Student: The target is an MGS-like domain-containing protein from Negativicutes.

Target sequence: MTGFPEIMDGRVKTLHPFVHGGILAVRGNQTHEKALRELKITPIDLVAVNLYPFKETVANPNVTLAEAVEQIDIGGPAMIRAAAKNFKFVTVITNPVRYAEIAEKIQKDGAVDGMTRMRLAHEAFAHTADYDSAINAYLAGQLEK

Starting binder: GRLVTVRPRARNVEGREVVYRFEIDEDDPRAIEELFGLAELARRLEDYASPVDFPSPRAVVFRLR

This is the structural model for those sequences.
């Protein structure tokens, strides 16, 4: 998709304008559609993301700070938040329980309705807020040591 | 972790094969379930969506037809 190599030991691979341009483009906006065409960016309609498992990692009392930090997903939350921001056009799935329901809607209707996209966007922002809350709580505990 | 390769039957919008490379911890049953969930989502959408060639080991991305 991007043609840019993974760098920084894979920490930077989805943090790229082609990824986020495809997610964030406002459909029907002539400036945005011109940018997509000129840069050959594929518009994205559906994003399903599973974050690196931070909560599970820090539930292990033997985990080191370095190990916990390496499980902090940056690109995943960025994609989730971009897709959720653009819910007028983009379907975002952060809970695998939703996969079958959403697949059925696409199979039946060819699309996901706007109310469902808004509900998924709300769930996605709740998911990233919870993820950041877990990271914050972990670091607060490290500061108390 | 182990890399697991998934090749959707559907081609992308440019007509190219898409290859997903997921990283999983083989000893974590939740990670295995999540991988099967993503692969099954891609399979169910084969006739309705074009997969996007995407560098994440933990996401699938689609253009609807």
């Amino acid at each position: 998709m991007t043609g840019f190599p993974e760098i920084m030991d894979g920490r930077v691979k989805t943090l790229h304008p082609f990824v986020h341009g495809g997610i964030l483009a406002v459909r029907g906006n002539q400036t945005h559609e011109k940018a997509l065409r000129e840069l050959k960016i594929t518009p994205i309609d559906l994003v399903a993301v599973n974050l690196y498992p931070f909560k599970e990692t820090v539930a292990n009392p033997n985990v080191t700070l370095a190990e916990a930090v390496e499980q902090i997903d940056i690109g995943g939350p960025a994609m989730i938040r971009a897709a959720a921001k653009n819910f007028k056009f983009v379907t975002v799935i952060t809970n695998p329980v939703r996969y079958a329901e959403i697949a059925e809607k696409i199979q039946k209707d060819g699309a996901v309705d706007g109310m469902t996209r808004m509900r998924l966007a709300h769930e996605a922002f709740a998911h990233t807020a919870d993820y950041d809350s877990a990271i914050n709580a972990y670091l607060a505990g490290q500061l108390e040591k | 972790g182990r890399l697991v390769t998934v090749r959707p039957r559907a081609r992308n919008v440019e007509g190219r094969e898409v290859v997903y490379r997921f990283e999983i911890d083989e000893d974590d049953p939740r990670a295995i379930e999540e991988l099967f969930g993503l692969a099954e989502l891609a399979r169910r959408l084969e006739d309705y969506a074009s997969p996007v060639d995407f560098p994440s080991p933990r996401a699938v991305v689609f253009r609807l037809r």

Every structure and binding verdict here comes from computation, not experiment.

The first mutant combines E34R, D53P, R58N and V61I. On the target, E34 touches N50, D53 grazes M1, R58 hydrogen-bonds and packs along N50 to Y52, and V61 rests on I44 and V47. What happens to binding?

Tutor: It is predicted to weaken, so the starting binder remains the reference. R34 adds the target's Y52, P53 and I61 keep the old contacts, and N58 retains only a backbone bond to N50. That lost packing might matter, but no mutation is isolated.

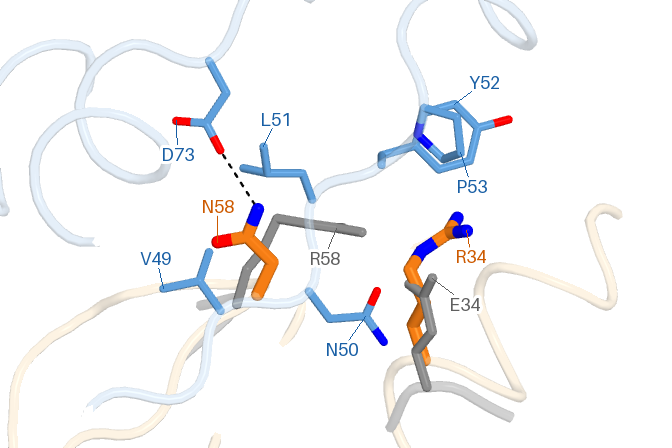
R58N and E34R near the target's N50, L51 and Y52, with old side chains gray, new ones orange and target residues blue. In every panel, a dashed line is a polar contact in that particular model; the discussion ignores those that don't recur across predictions.

Student: R16 has no steady target contact. Would R16E help or hurt?

Tutor: Hurt, by prediction. E16 makes no steady contact either, and the binder's R58 loses its packing on the target's L51. The charge reversal may act indirectly, but the cause is unclear.

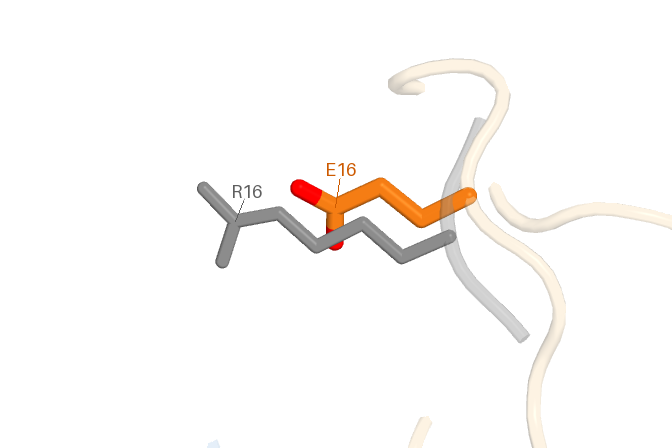
R16E, with no target residue close enough to draw.

Student: P55 sits on a binder strand, against the target's K13. Is P55L bad news?

Tutor: No, predicted binding rises greatly, and this mutant becomes the reference. L55 packs against the target's M1, T14 and V19, while its neighbor F54 gives up M1 and V19. Leucine reaches farther than proline and probably fits this largely nonpolar patch better.

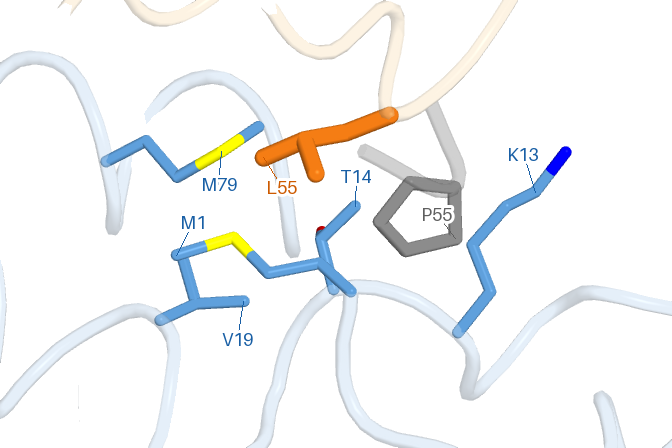
P55L among the target's M1, K13, T14, V19 and M79.

Student: What happens with A31L? That helix alanine has no regular contact with the target.

Tutor: Modelled binding gets weaker. L31 stays off the target too. Nearer the target's M1, the binder's D53 gains a hydrogen bond and V13 loses contact, which hardly explains the decline.

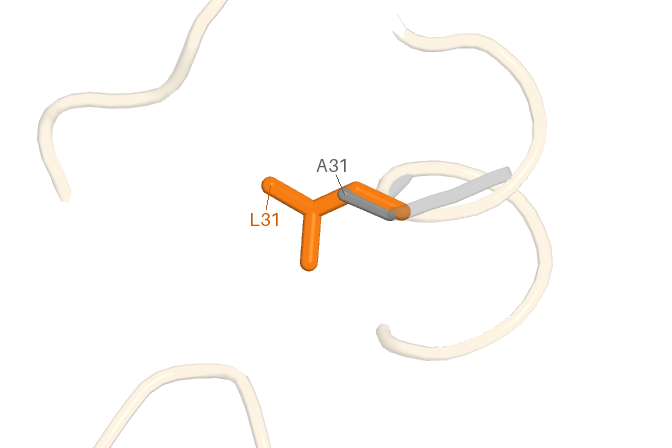
A31L, with no target residue within drawing range.

Student: Would R30Q, L45V, Y48P and R58Y together help or hurt? R30 forms a salt bridge with the target's E56, L45 and Y48 cover its helix at A103, I106 and Q107, and R58 lies along N50 to Y52.

Tutor: They are predicted to hurt badly. No reliable binding arrangement emerges, so I can't describe new contacts. Removing a charge pair while trimming the helix packing may be too much, though no single mutation can be blamed.

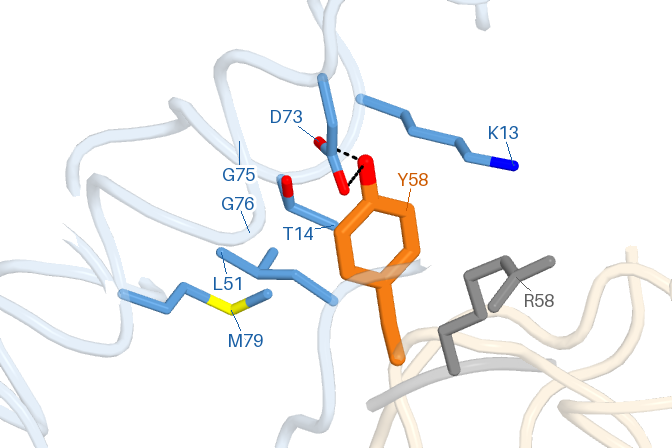
R58Y, with the target's K13, T14, L51, D73 and M79 among the residues drawn.

Student: R63 touches the target's P43 and forms a salt bridge with D45, but sits near the positive R27. Is R63Y bad news?

Tutor: Yes, predicted binding suffers. Y63 lies against the target's T42, P43 and I44. The salt bridge it gives up seems worth more than the extra packing and the relief from repulsion.

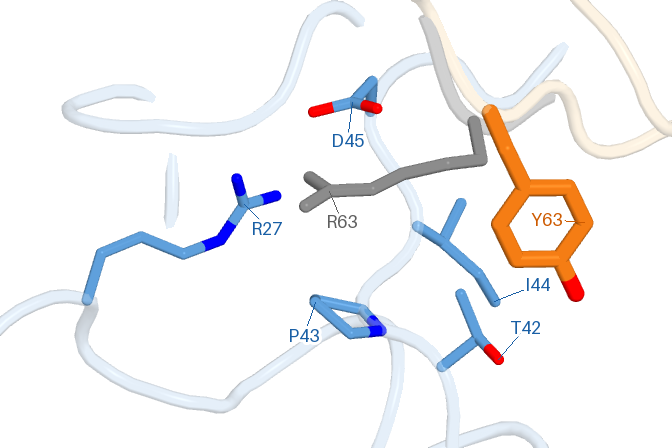
R63Y beside the target's R27, T42, P43, I44 and D45.

Student: What happens with E33R, F36R, R44E and L55P? E33 and F36 lack steady target contacts, R44 touches the target's A103 and hydrogen-bonds to Q107, and L55 covers M1, T14 and V19.

Tutor: Computed binding gets much weaker. R33 and R36 stay off the target and E44 keeps the old contacts, but P55 only brushes the target's K13 and T14. Undoing the earlier leucine gain is the likeliest cause, though the others may contribute.

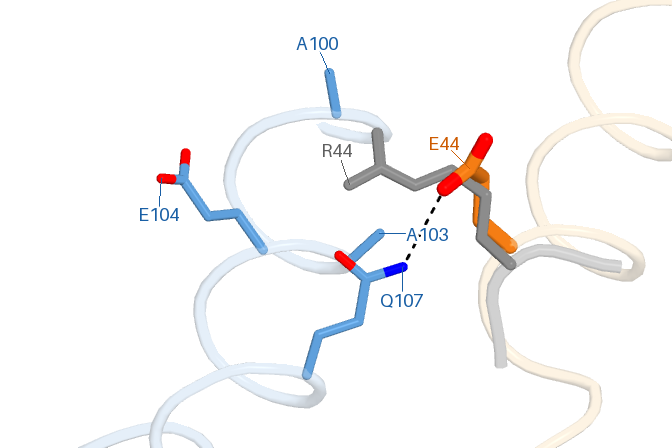
R44E near the target's A100, A103, E104 and Q107.

Student: D53 only grazes the target's M1. Would D53G help or hurt?

Tutor: Hurt, the prediction says. G53 has no steady target contact. So little is lost directly that I suspect glycine's flexibility loosens the binder strand carrying L55.

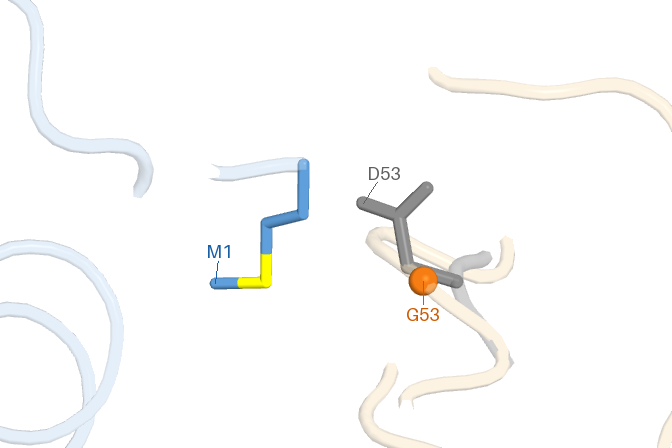
D53G near the target's M1.

Student: L64 packs against the target's D45 and I106, and its backbone bonds to D45. Is L64E bad news?

Tutor: Yes, predicted binding suffers heavily. E64 shifts to the target's P43 and gains a salt bridge with R27, but leaves I106 and sits near the negative D45. The new charge pair probably can't repay that repulsion and the lost nonpolar packing.

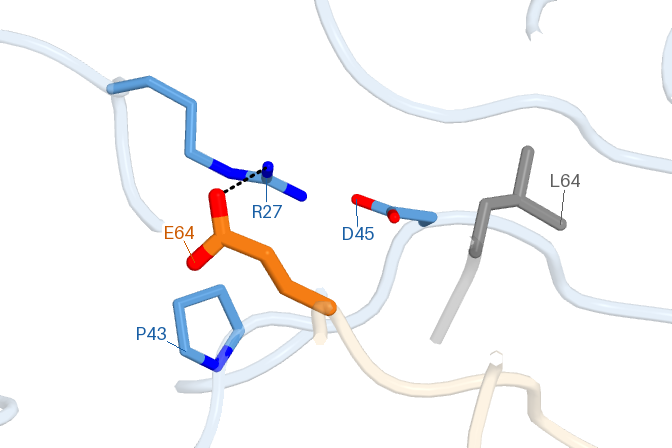
L64E near the target's R27, P43 and D45, with the old binder laid onto the new pose.

Student: What happens with Y48H, L55V, R58N and V61A? On the target, Y48 touches I106 and Q107, L55 covers M1, T14 and V19, R58 follows N50 to Y52, and V61 meets M1, I44 and V47.

Tutor: Modelled binding falls steeply. H48 keeps its partners, and N58 holds the target's N50 and bonds to D73, but leaves L51 and Y52. V55 merely skims E6, K13 and T14, and A61 retains only I44. Shrinking the nonpolar side chains plausibly leaves gaps, although the effects can't be separated.

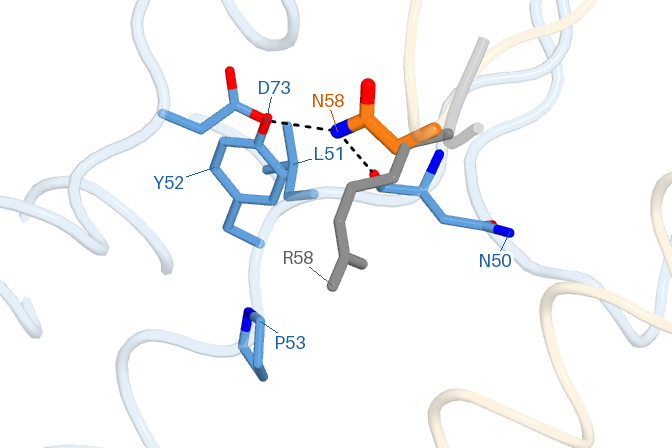
R58N near the target's N50, L51, Y52 and D73.

Student: Would R58E alone help or hurt? R58 packs along the target's N50, L51 and Y52, with backbone bonds to the first two.

Tutor: Neither, really: predicted binding is about level, and the reference stays. E58 keeps just the backbone bond to N50, while the binder's R30 picks up the target's Y52 and P53. The arginine side chain looks dispensable, so its loss needn't explain the earlier combined mutants.

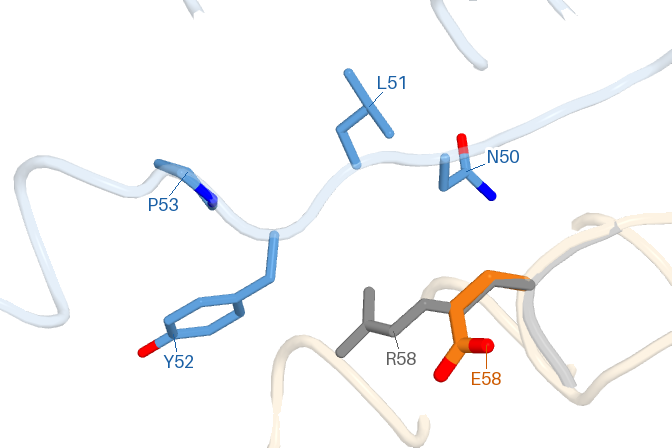
R58E beside the target's N50, L51, Y52 and P53.

Student: Is combining R44V, Y48L, L55I and R63Y bad news? R44 and Y48 hold the target's helix around Q107, L55 covers M1, T14 and V19, and R63 touches P43 and pairs with D45.

Tutor: Yes, computed binding drops sharply. L48 and I55 keep their partners, but V44 hardly reaches the target's A103 and Q107, and Y63 again trades the salt bridge for packing. R63Y is unfavorable alone, and the lost hydrogen bonds at binder position 44 may add to the cost.

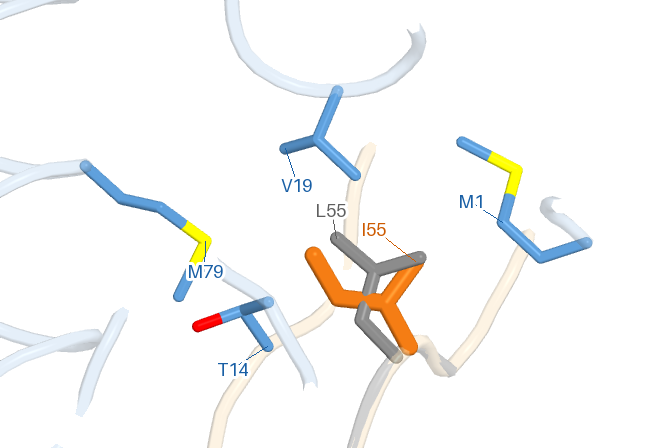
L55I among the target's M1, T14, V19 and M79.

Student: R44 rests on the target's A103 and bonds to Q107 through both backbone and side chain. What happens with R44F?

Tutor: Binding is expected to weaken. F44 packs against the target's A103, E104 and Q107 but keeps only the backbone bond, and the binder's Y48 loses I106. This partly polar surface probably suits a flexible hydrogen-bonding side chain better than a ring.

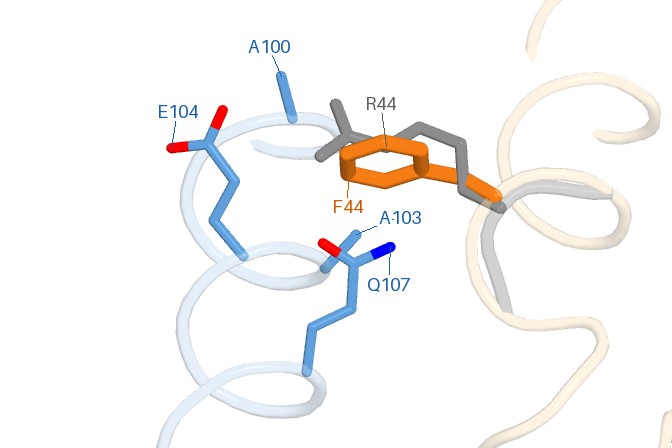
R44F against the target's A100, A103, E104 and Q107.

Student: R21, on a binder strand, makes no steady target contact. Would R21D help or hurt?

Tutor: Help, by prediction, and this mutant is the new reference, carrying P55L and R21D. D21 stays off the target as well. The binder's P29 gains the target's P53, and V52 gains M1 and T42, but other contacts disappear, so there is no clear explanation.

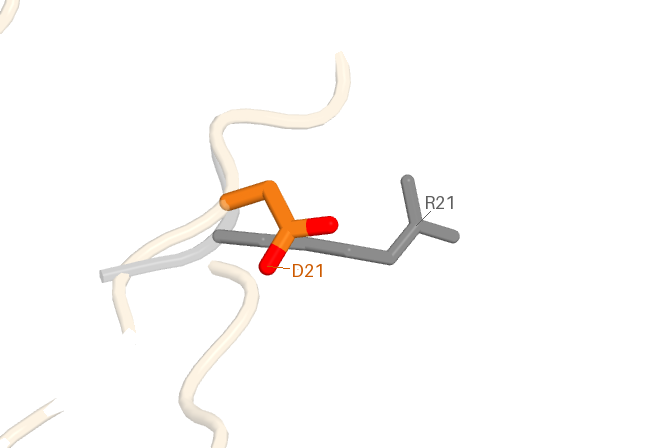
R21D, with no target residue near enough to show.

Student: F62 packs on the target's L46 and makes backbone bonds with D45 and L46. Is F62G bad news?

Tutor: Yes, predicted binding falls a long way. G62 keeps the backbone bonds but loses the packing on L46. Strand pairing alone seems insufficient, and glycine may also make the binder's strand less stable.

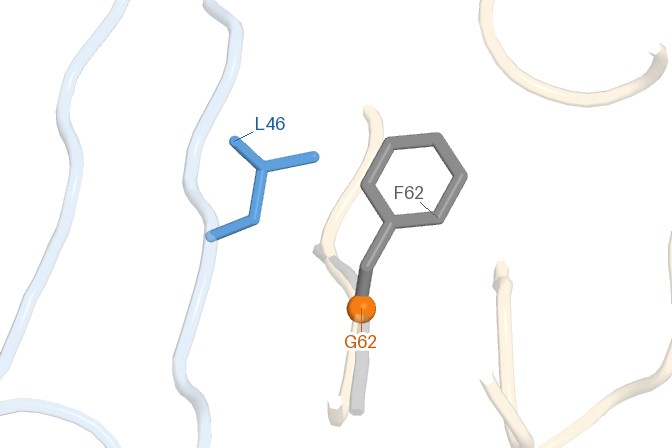
F62G next to the target's L46.

Student: What happens with P8V, D25P, A31L and P51V? None of the old residues steadily touches the target.

Tutor: Modelled binding improves, and all four join the reference. The new residues also stay off the target, while the binder's L55 gains the target's M79 and loses M1. The binder's shape may adjust, but no mutation can take the credit, and A31L alone was unfavorable in an earlier reference.

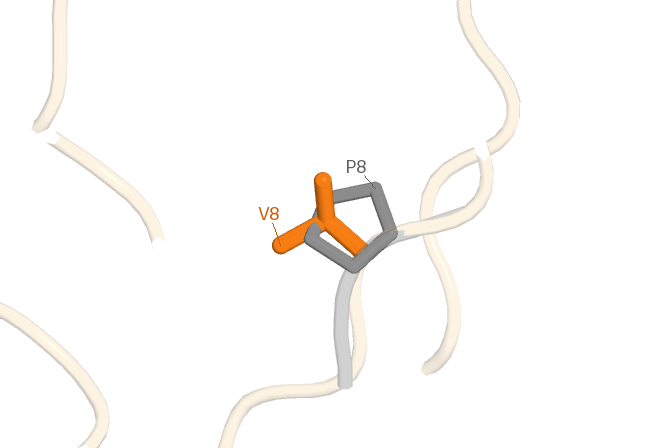
P8V, with no target residue close enough to appear.

Student: Would F62V help or hurt, given F62's packing on the target's L46 and backbone bonds to D45 and L46?

Tutor: Neither, really, in the prediction, so F62 stays. V62 preserves both the bonds and the packing. Set beside glycine, this suggests the position needs a nonpolar side chain, though not necessarily a ring.

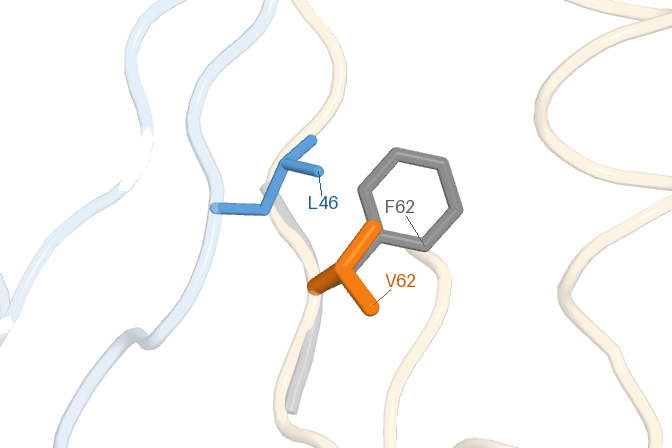
F62V next to the target's L46.

Student: E34 leans on the target's N50. Is E34M bad news?

Tutor: No, it's neutral news: predicted binding barely moves, and the reference is unchanged. M34 touches the target's N50 and Y52, while the binder's R58 leaves Y52 and pairs with D73. These exchanges may cancel, and the negative charge at binder position 34 appears unnecessary.

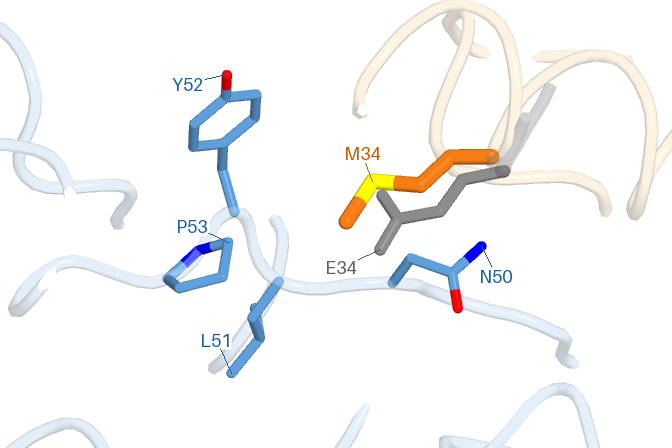
E34M near the target's N50, L51, Y52 and P53.

Student: What happens with E34S, V52W, F62M and L64R? On the target, E34 touches N50, V52 meets M1 and T42, F62 holds D45 and L46, and L64 holds D45 and I106.

Tutor: Predicted binding gets much weaker. S34 hydrogen-bonds to the target's N50 and M62 keeps the old contacts, but W52 has no steady partner. R64 stays on D45 and reaches G110 and A111, abandoning I106. That echoes L64E, though the loss at binder position 52 could matter too.

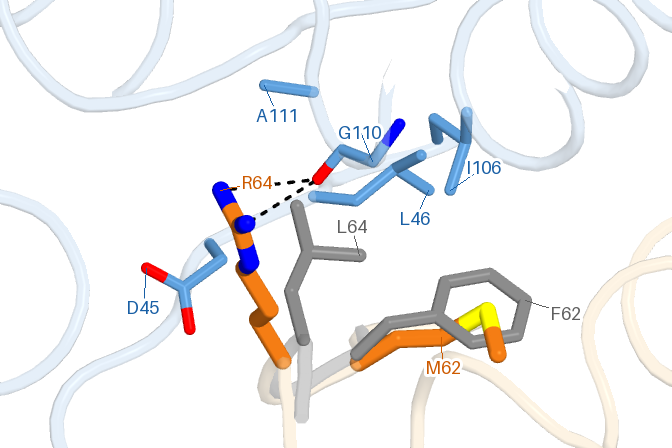
L64R and F62M near the target's D45, L46, I106, G110 and A111.

Student: Which design comes out best overall?

Tutor: The reference carrying P8V, R21D, D25P, A31L, P51V and P55L. It is predicted to bind far better than the start, with a confidently modelled interface.

Final binder: GRLVTVRVRARNVEGREVVYDFEIPEDDPRLIEELFGLAELARRLEDYASVVDFLSPRAVVFRLR

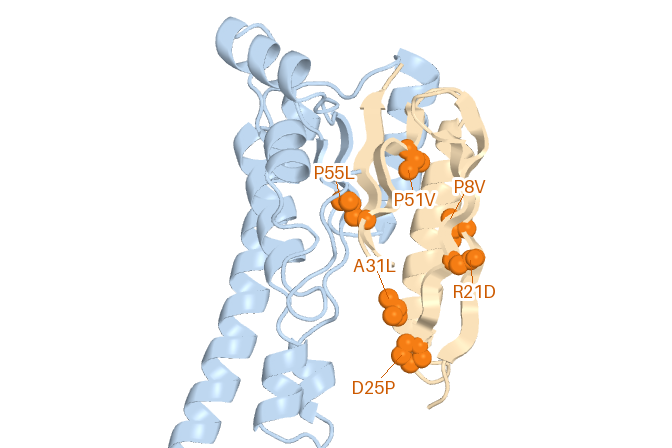
The whole final complex, with the target pale blue, the binder pale orange and side chains that differ from the start as orange spheres.

Student: So what does this target want from a binder?

Tutor: The predictions favor a binder strand that pairs backbone to backbone with the target from D45 to N50, through binder positions 58, 60 and 62. Along it, they favor valine at 61 against the target's I44 and V47, phenylalanine or valine at 62 on L46, arginine at 63 for D45, and leucine at 64 on I106. Leucine at binder position 55, finally resting on the target's V19 and M79, gives the clearest gain.

The binder's helix and following loop supply the other face. L38, L41, L45 and Y48 cover the target's Y99, A103, I106 and Q107, and R30 pairs with E56, though none is varied alone. Arginine is favored at binder position 44, beside the target's E104 and Q107. Positions 34 and 58 tolerate some change.

The predictions argue against glycine at binder positions 53 and 62, proline at 55, phenylalanine at 44, tyrosine at 63, and glutamate, or perhaps any charge, at 64. They also favor caution away from the interface, where mutations move computed binding in both directions.